Interviewer: Which surface does this nanobody cover?

Designer: The N-terminal tail and nearby helical faces of a HigA-family addiction module antidote protein from Aeromonas. The structures and binding effects here, however plausible, are computed rather than measured.

Interviewer: The target sequence, possibly a single domain, is: MHNPPHPGELLGKKIGLKIAEAARRLGVSRVSLSRVVNCRASLTSELAYRLELAGCGMASSWLAMQNDYDLAVIRKGPQPAVKALHNEEEIK

The starting nanobody, numbered sequentially rather than by an antibody scheme, is: QVQLQESGGGLVQPGGSLRLSCAASGSISSASALGWYRQPPGKQREWVATIYGSIFTYYADSVKGRFAISRDNAKNTVYLQMNDLKPEDTAVYYCNARTRAWTSWGQGTQVTVSS

In silico complex, binder last:
């Protein structure tokens, strides 16, 4: 996946409430929720599950979005020389 | 884990449409992500579209506005509607389903866009 969005983009569209009220209903601080909605913090497993309990998507889908985003960021960055774990061939 | 089988590929003229189907051997309602990929002749497999849950769809820039991914949980089927097809859309198309525990791929269906 070339450029997956941060799940905060979808979350911001799905909430439909003021952040303060949504945070109250989800049992998280307003600052914590705001950071996720503004794509400045990861959508955690805890938040993902609370969203599911609140009827807002599946936790596994929220976490899949976050995982795809995180991997895209890492793939764009520099990497050391990495050798295969499961063969005997030299890295060329 | 489920087995996936694509269908609906074929030969179509530029500007035409096709609808690909991907039948699953079991429930896809719990899949965290469903997607379509394609492998053009002589090229690496590339991402086309993903749907997370039932709500959020993403598309590669090359197909945005022309392709639409959807799902029907009751039929355990994922769809790719392809409109305004171009020769560069020629590829083997694969569907993909992901959960936290497993990933499954279909065997592919050939789409050829040519006069």
């Amino acid at each position: 996946m070339h450029n997956p969005p941060h799940p905060g983009e979808l979350l911001g569209k799905k909430i439909g409430l003021k952040i303060a009220e949504a945070a109250r209903r989800l049992g998280v601080s307003r600052v914590s929720l705001s950071r996720v909605v503004n794509c400045r913090a990861s959508l955690t497993s805890e938040l993902a599950y609370r969203l599911e309990l609140a009827g807002c998507g599946m936790a596994s889908s929220w976490l899949a979005m976050q995982n795809d985003y995180d991997l895209a960021v890492i793939r764009k960055g520099p990497q050391p020389a990495v050798k295969a774990l499961h063969n005997e061939e030299e890295i060329k | 884990q489920v087995q996936l089988q694509e269908s609906g590929g074929g030969l179509v003229q530029p500007g035409g449409s096709l609808r690909l189907s991907c039948a699953a051997s079991g429930s896809i309602s719990s899949a965290s992500a469903l997607g379509w990929y394609r492998q053009p002749p002589g090229k690496q497999r590339e991402w086309v579209a993903t749907i997370y849950g039932s709500i959020f769809t993403y598309y590669a820039d090359s197909v945005k506005g022309r392709f639409a991914i959807s799902r029907d949980n009751a039929k355990n089927t994922v769809y790719l509607q392809m409109n305004d097809l171009k020769p560069e859309d020629t590829a083997v198309y694969y569907c993909n389903a992901r959960t936290r525990a497993w990933t499954s791929w279909g065997q592919g269906t050939q789409v050829t866009v040519s006069s």

Each round changes the baseline, the best design so far. What does Ser30Arg+Tyr52Trp+Gly53Asp+Ile55Ser do?

Designer: Predicted affinity is far lower, and no reliable pose emerges. In the baseline's CDR2 loop, Tyr52 lies against target Ala64, Met65 and Asp68, hydrogen-bonding to the last. Gly53 makes a backbone hydrogen bond to target Ser61, and Ile55 meets target Lys14. Tryptophan lacks tyrosine's hydroxyl, but no single change can be blamed.

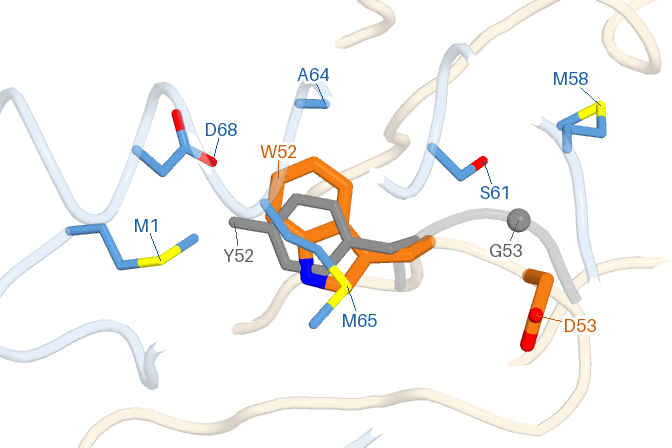
Tyr52Trp+Gly53Asp laid onto the baseline pose near target Ser61, Met65 and Asp68, with old side chains gray, new ones orange and target residues blue. The close-ups each come from a single predicted structure, whose polar contacts are dashed; the text follows the consensus of the predictions, so the two can differ.

Interviewer: And Ser30Gly+Ser32Leu+Tyr52Gln+Phe56Lys?

Designer: It is predicted to weaken binding greatly, again without a dependable pose. Ser32, in CDR1, normally sits against target Ser60 and Ser61, while Phe56 covers target Leu10. Replacing both aromatic rings with flexible polar chains may cost nonpolar packing.

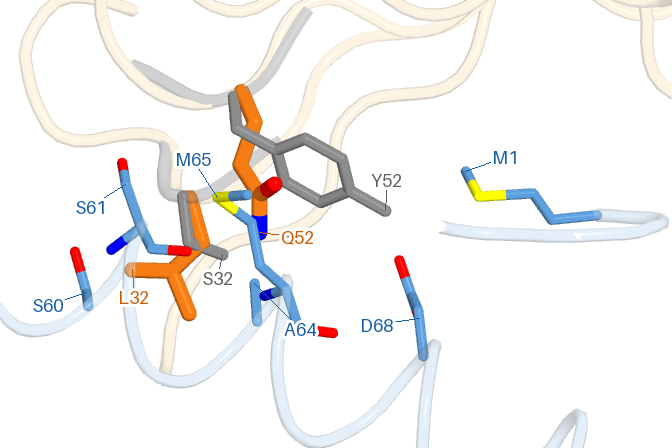
Tyr52Gln+Ser32Leu laid onto the baseline pose beside target Ser60, Ser61 and Asp68.

Interviewer: What about Gly53Leu+Arg98Tyr?

Designer: That is expected to hurt badly, and the binder's placement becomes uncertain. Arg98, in CDR3, forms a salt bridge with target Asp68, which neutral tyrosine cannot do. Leucine also adds bulk where the loop's backbone approaches target Ser61.

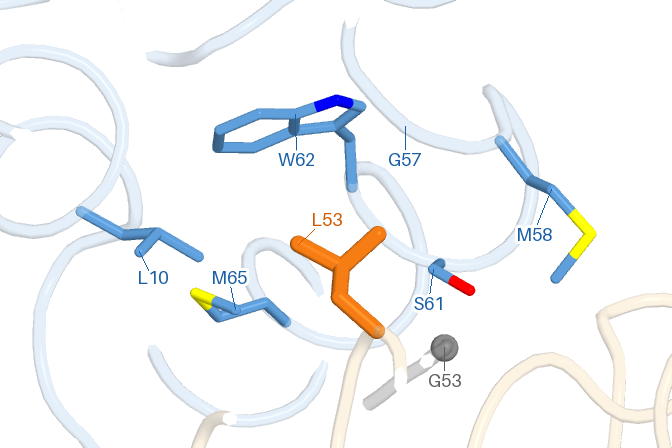
Gly53Leu near target Met58, Ser61 and Trp62.

Interviewer: How does Ser54Asp+Arg100Pro fare?

Designer: Predicted affinity is higher, so this becomes the baseline. Neither old residue has a lasting target contact, nor does Asp54. Pro100, however, rests on target Ser60, and binder Ser32 gains a hydrogen bond to that serine. Proline may also stiffen CDR3, though the changes aren't tested separately.

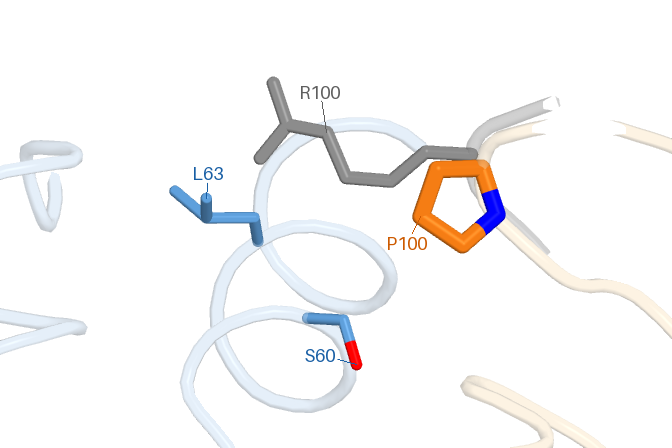
Arg100Pro beside target Ser60 and Leu63.

Interviewer: What happens with Phe56Trp+Arg98Gln?

Designer: Predicted affinity is much lower. Tryptophan keeps target Leu10 and trades target Pro5 for Met65, but uncharged glutamine loses the salt bridge to target Asp68. Binder Ser32 and Tyr58 also lose hydrogen bonds, and Ile55 leaves target Trp62, so the disturbance spreads.

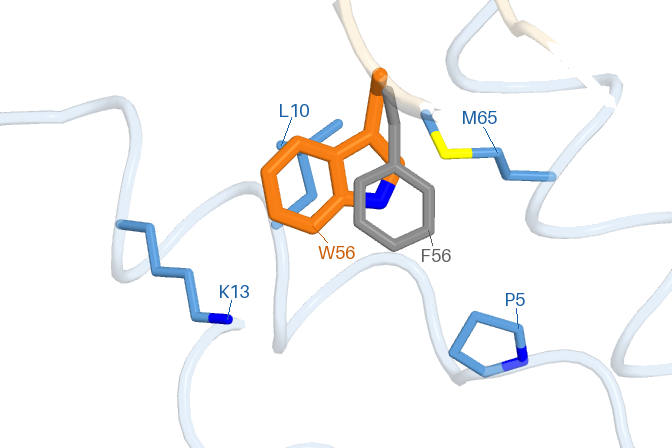
Phe56Trp among target Pro5, Leu10 and Met65.

Interviewer: And Tyr52Val+Ile55Val?

Designer: This is predicted to weaken binding sharply, and the pose moves. Val52 touches target Ser61 and Met65 but no longer reaches Ala64 or Asp68. Val55 loses isoleucine's hold on target Leu10, Trp62 and Met65. Binder Tyr58 picks up a hydrogen bond to target Asp68, apparently too little compensation for the shortened side chains.

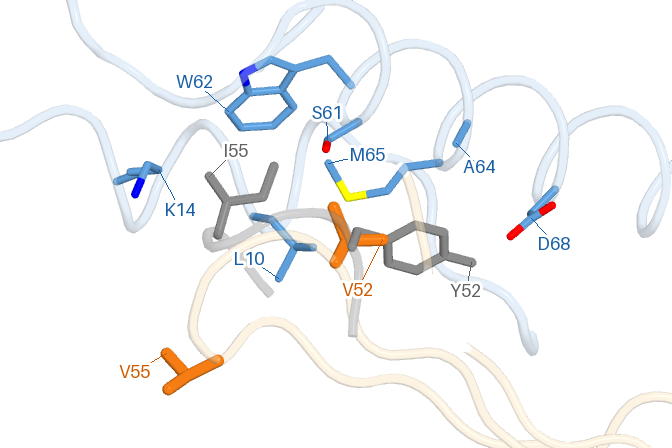
Tyr52Val+Ile55Val near target Leu10, Trp62, Met65 and Asp68.

Interviewer: What does Tyr52His+Phe56Leu+Tyr58His+Arg98Lys give?

Designer: Far lower predicted affinity, with no trustworthy pose. Lysine keeps the charge but lacks arginine's broad hydrogen-bonding group, and histidine is shorter than tyrosine, so both links to target Asp68 may suffer. Tyr58's fit along target Asn3, Pro4 and Pro5 is also at risk.

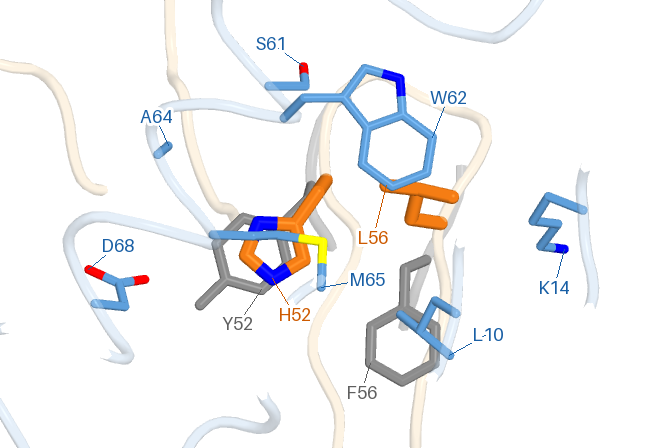
Tyr52His+Phe56Leu near target Leu10, Met65 and Asp68.

Interviewer: How about Ser32Glu+Tyr58Asn?

Designer: It is expected to hurt. Glu32 keeps the backbone hydrogen bond to target Ser61 and reaches target Ala64, but loses the hydrogen bond to target Ser60. Asn58 only grazes the tail, giving up tyrosine's packing and its hydrogen bond to the backbone of target Asn3. Either loss could matter.

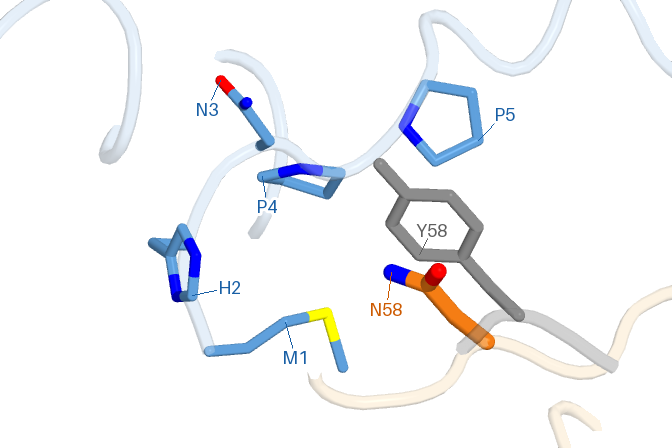
Tyr58Asn beside the target's tail, Met1 through Pro5.

Interviewer: And Tyr52Ile+Phe56Ile+Tyr58Trp+Arg98His?

Designer: Predicted affinity is much lower, and the model settles on no clear pose. Isoleucine cannot hydrogen-bond through its side chain, and histidine is usually neutral, so target Asp68 probably loses its partners. The changes facing target Pro5 and Leu10 can't be judged separately.

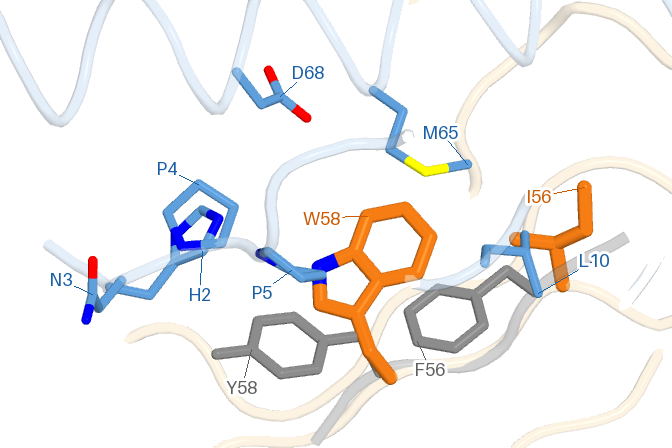
Tyr58Trp+Phe56Ile laid onto the baseline pose near target Asn3, Pro5 and Leu10.

Interviewer: What comes of Ala31Leu+Ile55Leu?

Designer: The pair is predicted to strengthen binding and is carried forward. Leu31 only brushes target Met58 and Ser61, as alanine does. Leu55 keeps target Leu10 and Trp62 while exchanging target Met65 for Gly57. It remains a nonpolar side chain on a nonpolar patch, but these contacts don't clearly explain the gain.

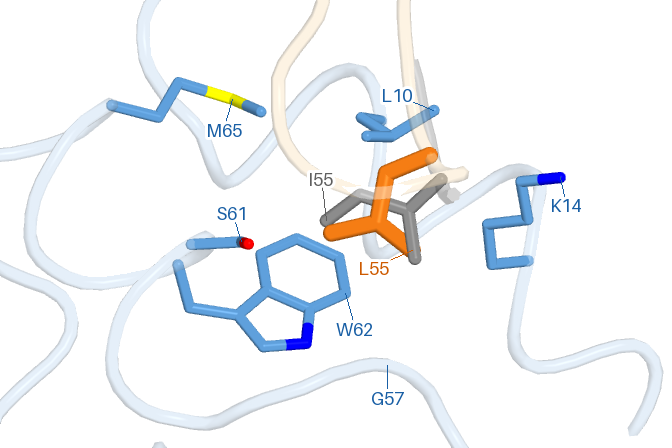
Ile55Leu among target Leu10, Gly57, Trp62 and Met65.

Interviewer: What about Ser30Gly+Leu55Ile+Phe56Gly+Tyr58Val?

Designer: This is expected to help, making it the new baseline. Gly30 stays peripheral, Gly56 hardly reaches target Leu10, and Val58 keeps only target Pro5. Binder Gly53 also loses its hydrogen bond. In exchange, Ile55 nestles against target Leu10, Ser61, Trp62 and Met65, Asp54 gains a backbone hydrogen bond to target Lys14, and framework Trp47 meets target Pro4. Removing the rings may let CDR2 settle differently, although no change is isolated.

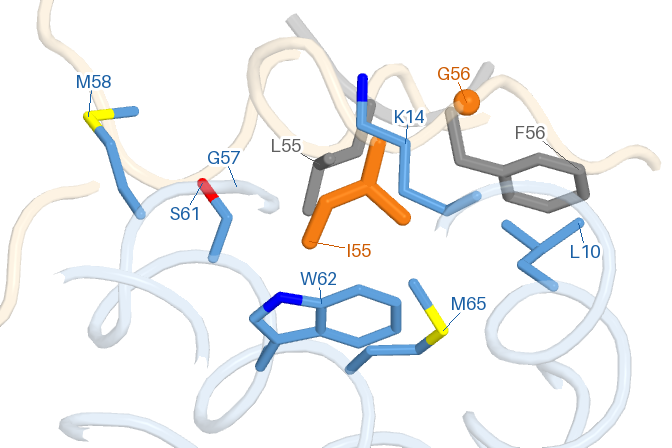
Leu55Ile+Phe56Gly near target Leu10, Lys14, Trp62 and Met65.

Interviewer: And Ile55Leu+Val58Arg?

Designer: Predicted affinity is lower. Leu55 gives up target Leu10 and Met65 and picks up Gly57, while Asp54 loses its bond to target Lys14. Arg58 reaches target Pro5 and Leu10, placing a charged side chain by nonpolar ones. Leu55 was part of an earlier gain, so its effect may depend on its neighbours.

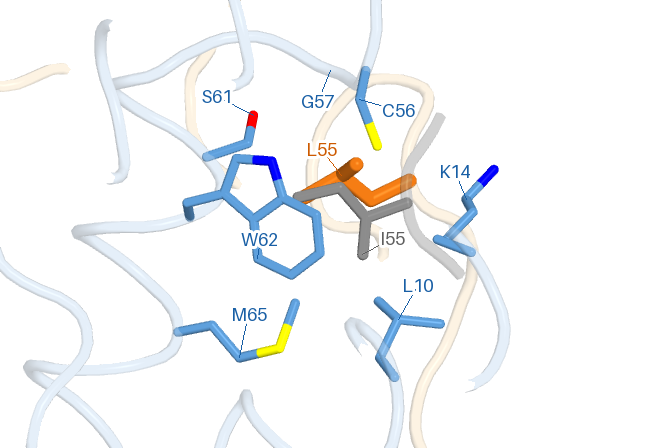
Ile55Leu near target Leu10, Gly57, Trp62 and Met65.

Interviewer: How does Gly30Val+Tyr52Asp+Asp54Arg+Gly56Asp turn out?

Designer: It is predicted to weaken binding severely, leaving no convincing pose. Asp52 would put a negative charge near target Asp68, and Arg54 a positive one near target Lys14. Repulsion is plausible, as is the cost of losing tyrosine's ring.

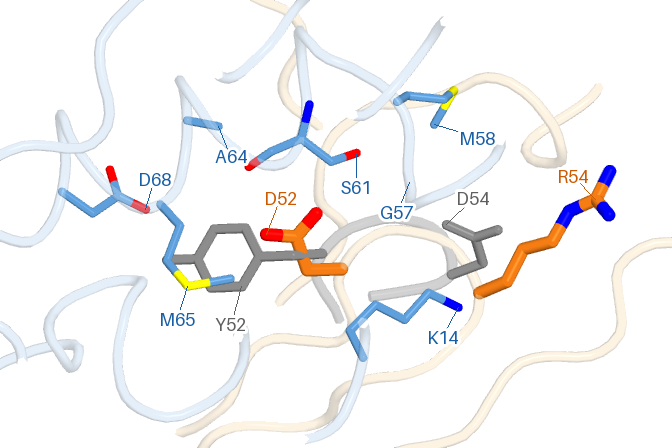
Tyr52Asp+Asp54Arg laid onto the baseline pose near target Lys14, Met65 and Asp68.

Interviewer: What does Ser32Gln+Gly53Thr do?

Designer: Predicted affinity is lower. Gln32, like glutamate earlier, reaches target Ala64 but drops the hydrogen bond to target Ser60, suggesting that serine's short hydroxyl fits better. Thr53 adds packing on target Met58 and a backbone hydrogen bond to target Ser61, yet binder Ile55 loses target Leu10. New contacts can come at the expense of existing ones.

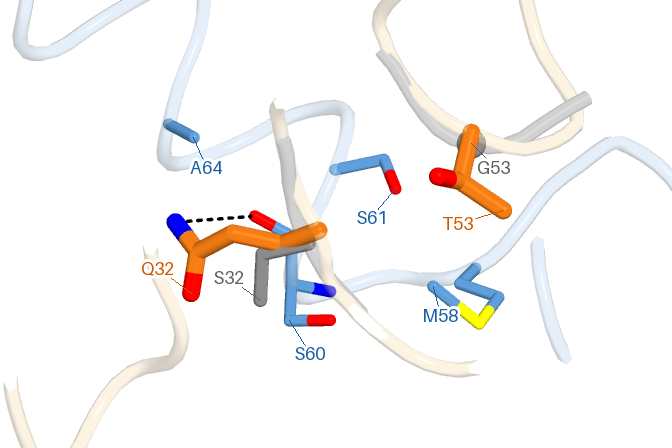
Ser32Gln+Gly53Thr beside target Met58, Ser60, Ser61 and Ala64.

Interviewer: And Leu31Phe+Ser32Arg+Tyr52Val+Gly56Leu?

Designer: The set is expected to hurt greatly, and no pose is reliable. Arginine may crowd the spot where Ser32 meets target Ser60, and valine cannot reproduce Tyr52's hydrogen bond to target Asp68. The other changes add bulk where contact was light.

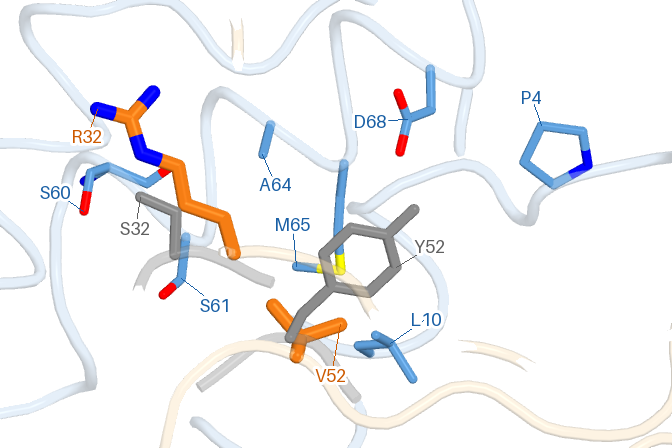
Tyr52Val+Ser32Arg near target Ser60, Ala64, Met65 and Asp68.

Interviewer: What about Asp54Pro+Ile55Phe?

Designer: Predicted affinity is far lower. Pro54 touches target Gly57, but the backbone hydrogen bond to target Lys14 disappears. Phe55 lies on target Lys14 and Gly57, away from isoleucine's patch, though binder Gly53 regains its bond to target Ser61. Proline's constrained backbone or the larger ring may spoil the loop's fit.

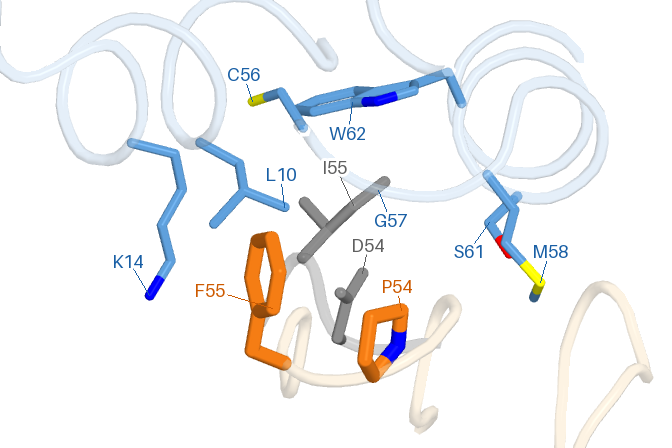
Ile55Phe+Asp54Pro near target Leu10, Lys14, Gly57 and Trp62.

Interviewer: And Gly30Asp+Asp54Pro+Ile55Phe+Thr99Gly?

Designer: That is predicted to weaken binding greatly too. Asp30 just skims target Met58, and binder position 99 has no stable contact either way. Phe55 now keeps target Leu10 and Trp62 but still misses Ser61 and Met65, and Pro54 again lacks the bond to target Lys14. The shared pair is the likely cause.

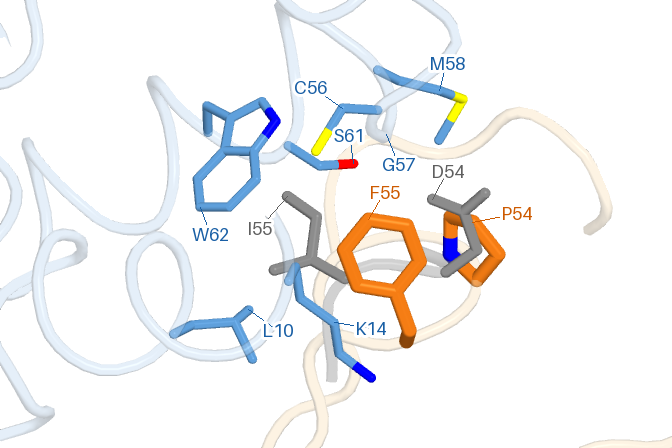
Ile55Phe+Asp54Pro beside target Leu10, Lys14, Ser61 and Trp62.

Interviewer: How does Leu31Ala+Asp54Pro+Gly56Phe+Val58His fare?

Designer: Predicted affinity is much lower, and the binder shifts. Ala31 remains marginal. Phe56 covers target Pro5, Leu10 and Met65, and His58 hydrogen-bonds to the backbone of target His2 and Asn3. However, Pro54 loses the link to target Lys14, and Ile55 slips off target Leu10 and Ser61. Proline at 54 recurs in these losses, though never alone.

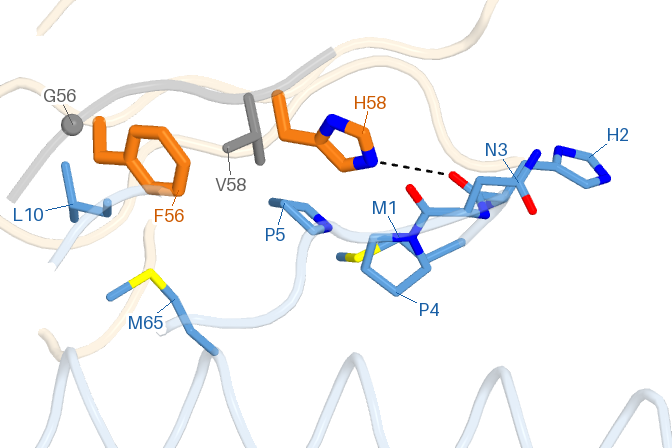
Val58His+Gly56Phe near target His2, Asn3, Pro5, Leu10 and Met65.

Interviewer: Which design is best overall?

Designer: The one carrying Ser30Gly+Ala31Leu+Ser54Asp+Phe56Gly+Tyr58Val+Arg100Pro, with position 55 back at isoleucine. Its predicted affinity is far higher than the start's, and its modelled interface is confident.

Its sequence is: QVQLQESGGGLVQPGGSLRLSCAASGSISGLSALGWYRQPPGKQREWVATIYGDIGTVYADSVKGRFAISRDNAKNTVYLQMNDLKPEDTAVYYCNARTPAWTSWGQGTQVTVSS

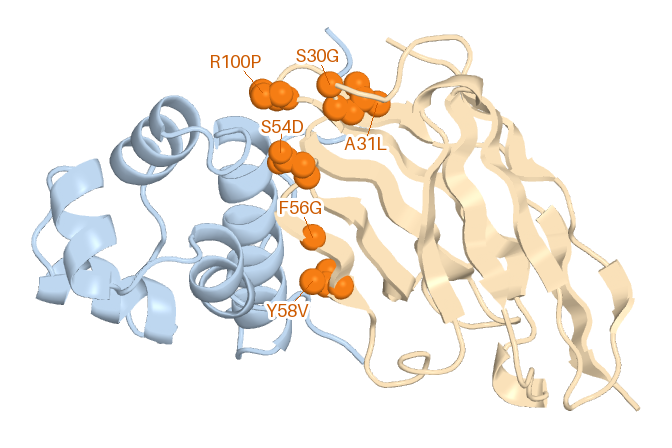
The final complex, with the target pale blue, the binder pale orange and side chains that differ from the start as orange spheres.

Interviewer: So what does this target want from a binder?

Designer: The predictions favor meeting target Asp68 with a hydrogen bond from Tyr52, whose ring also covers target Ala64 and Met65, and a salt bridge from Arg98. Every variant replacing either has far lower predicted affinity, though always alongside other changes.

They favor small, polar Ser32 at target Ser60 and Ser61, with Pro100 nearby. Binder position 55 suits a medium aliphatic side chain, here isoleucine, on target Leu10, Trp62 and Met65, while Asp54 supplies a backbone hydrogen bond to target Lys14. Rings at binder positions 56 and 58 appear dispensable: Gly56 and Val58 suffice in this setting, with Val58 and framework Trp47, Ala60 and Asp61 covering the target's tail.

On the binder, they disfavor larger side chains at 32 and 53, proline at 54, especially with phenylalanine at 55, and extra contacts that pull Ile55 from its nonpolar patch.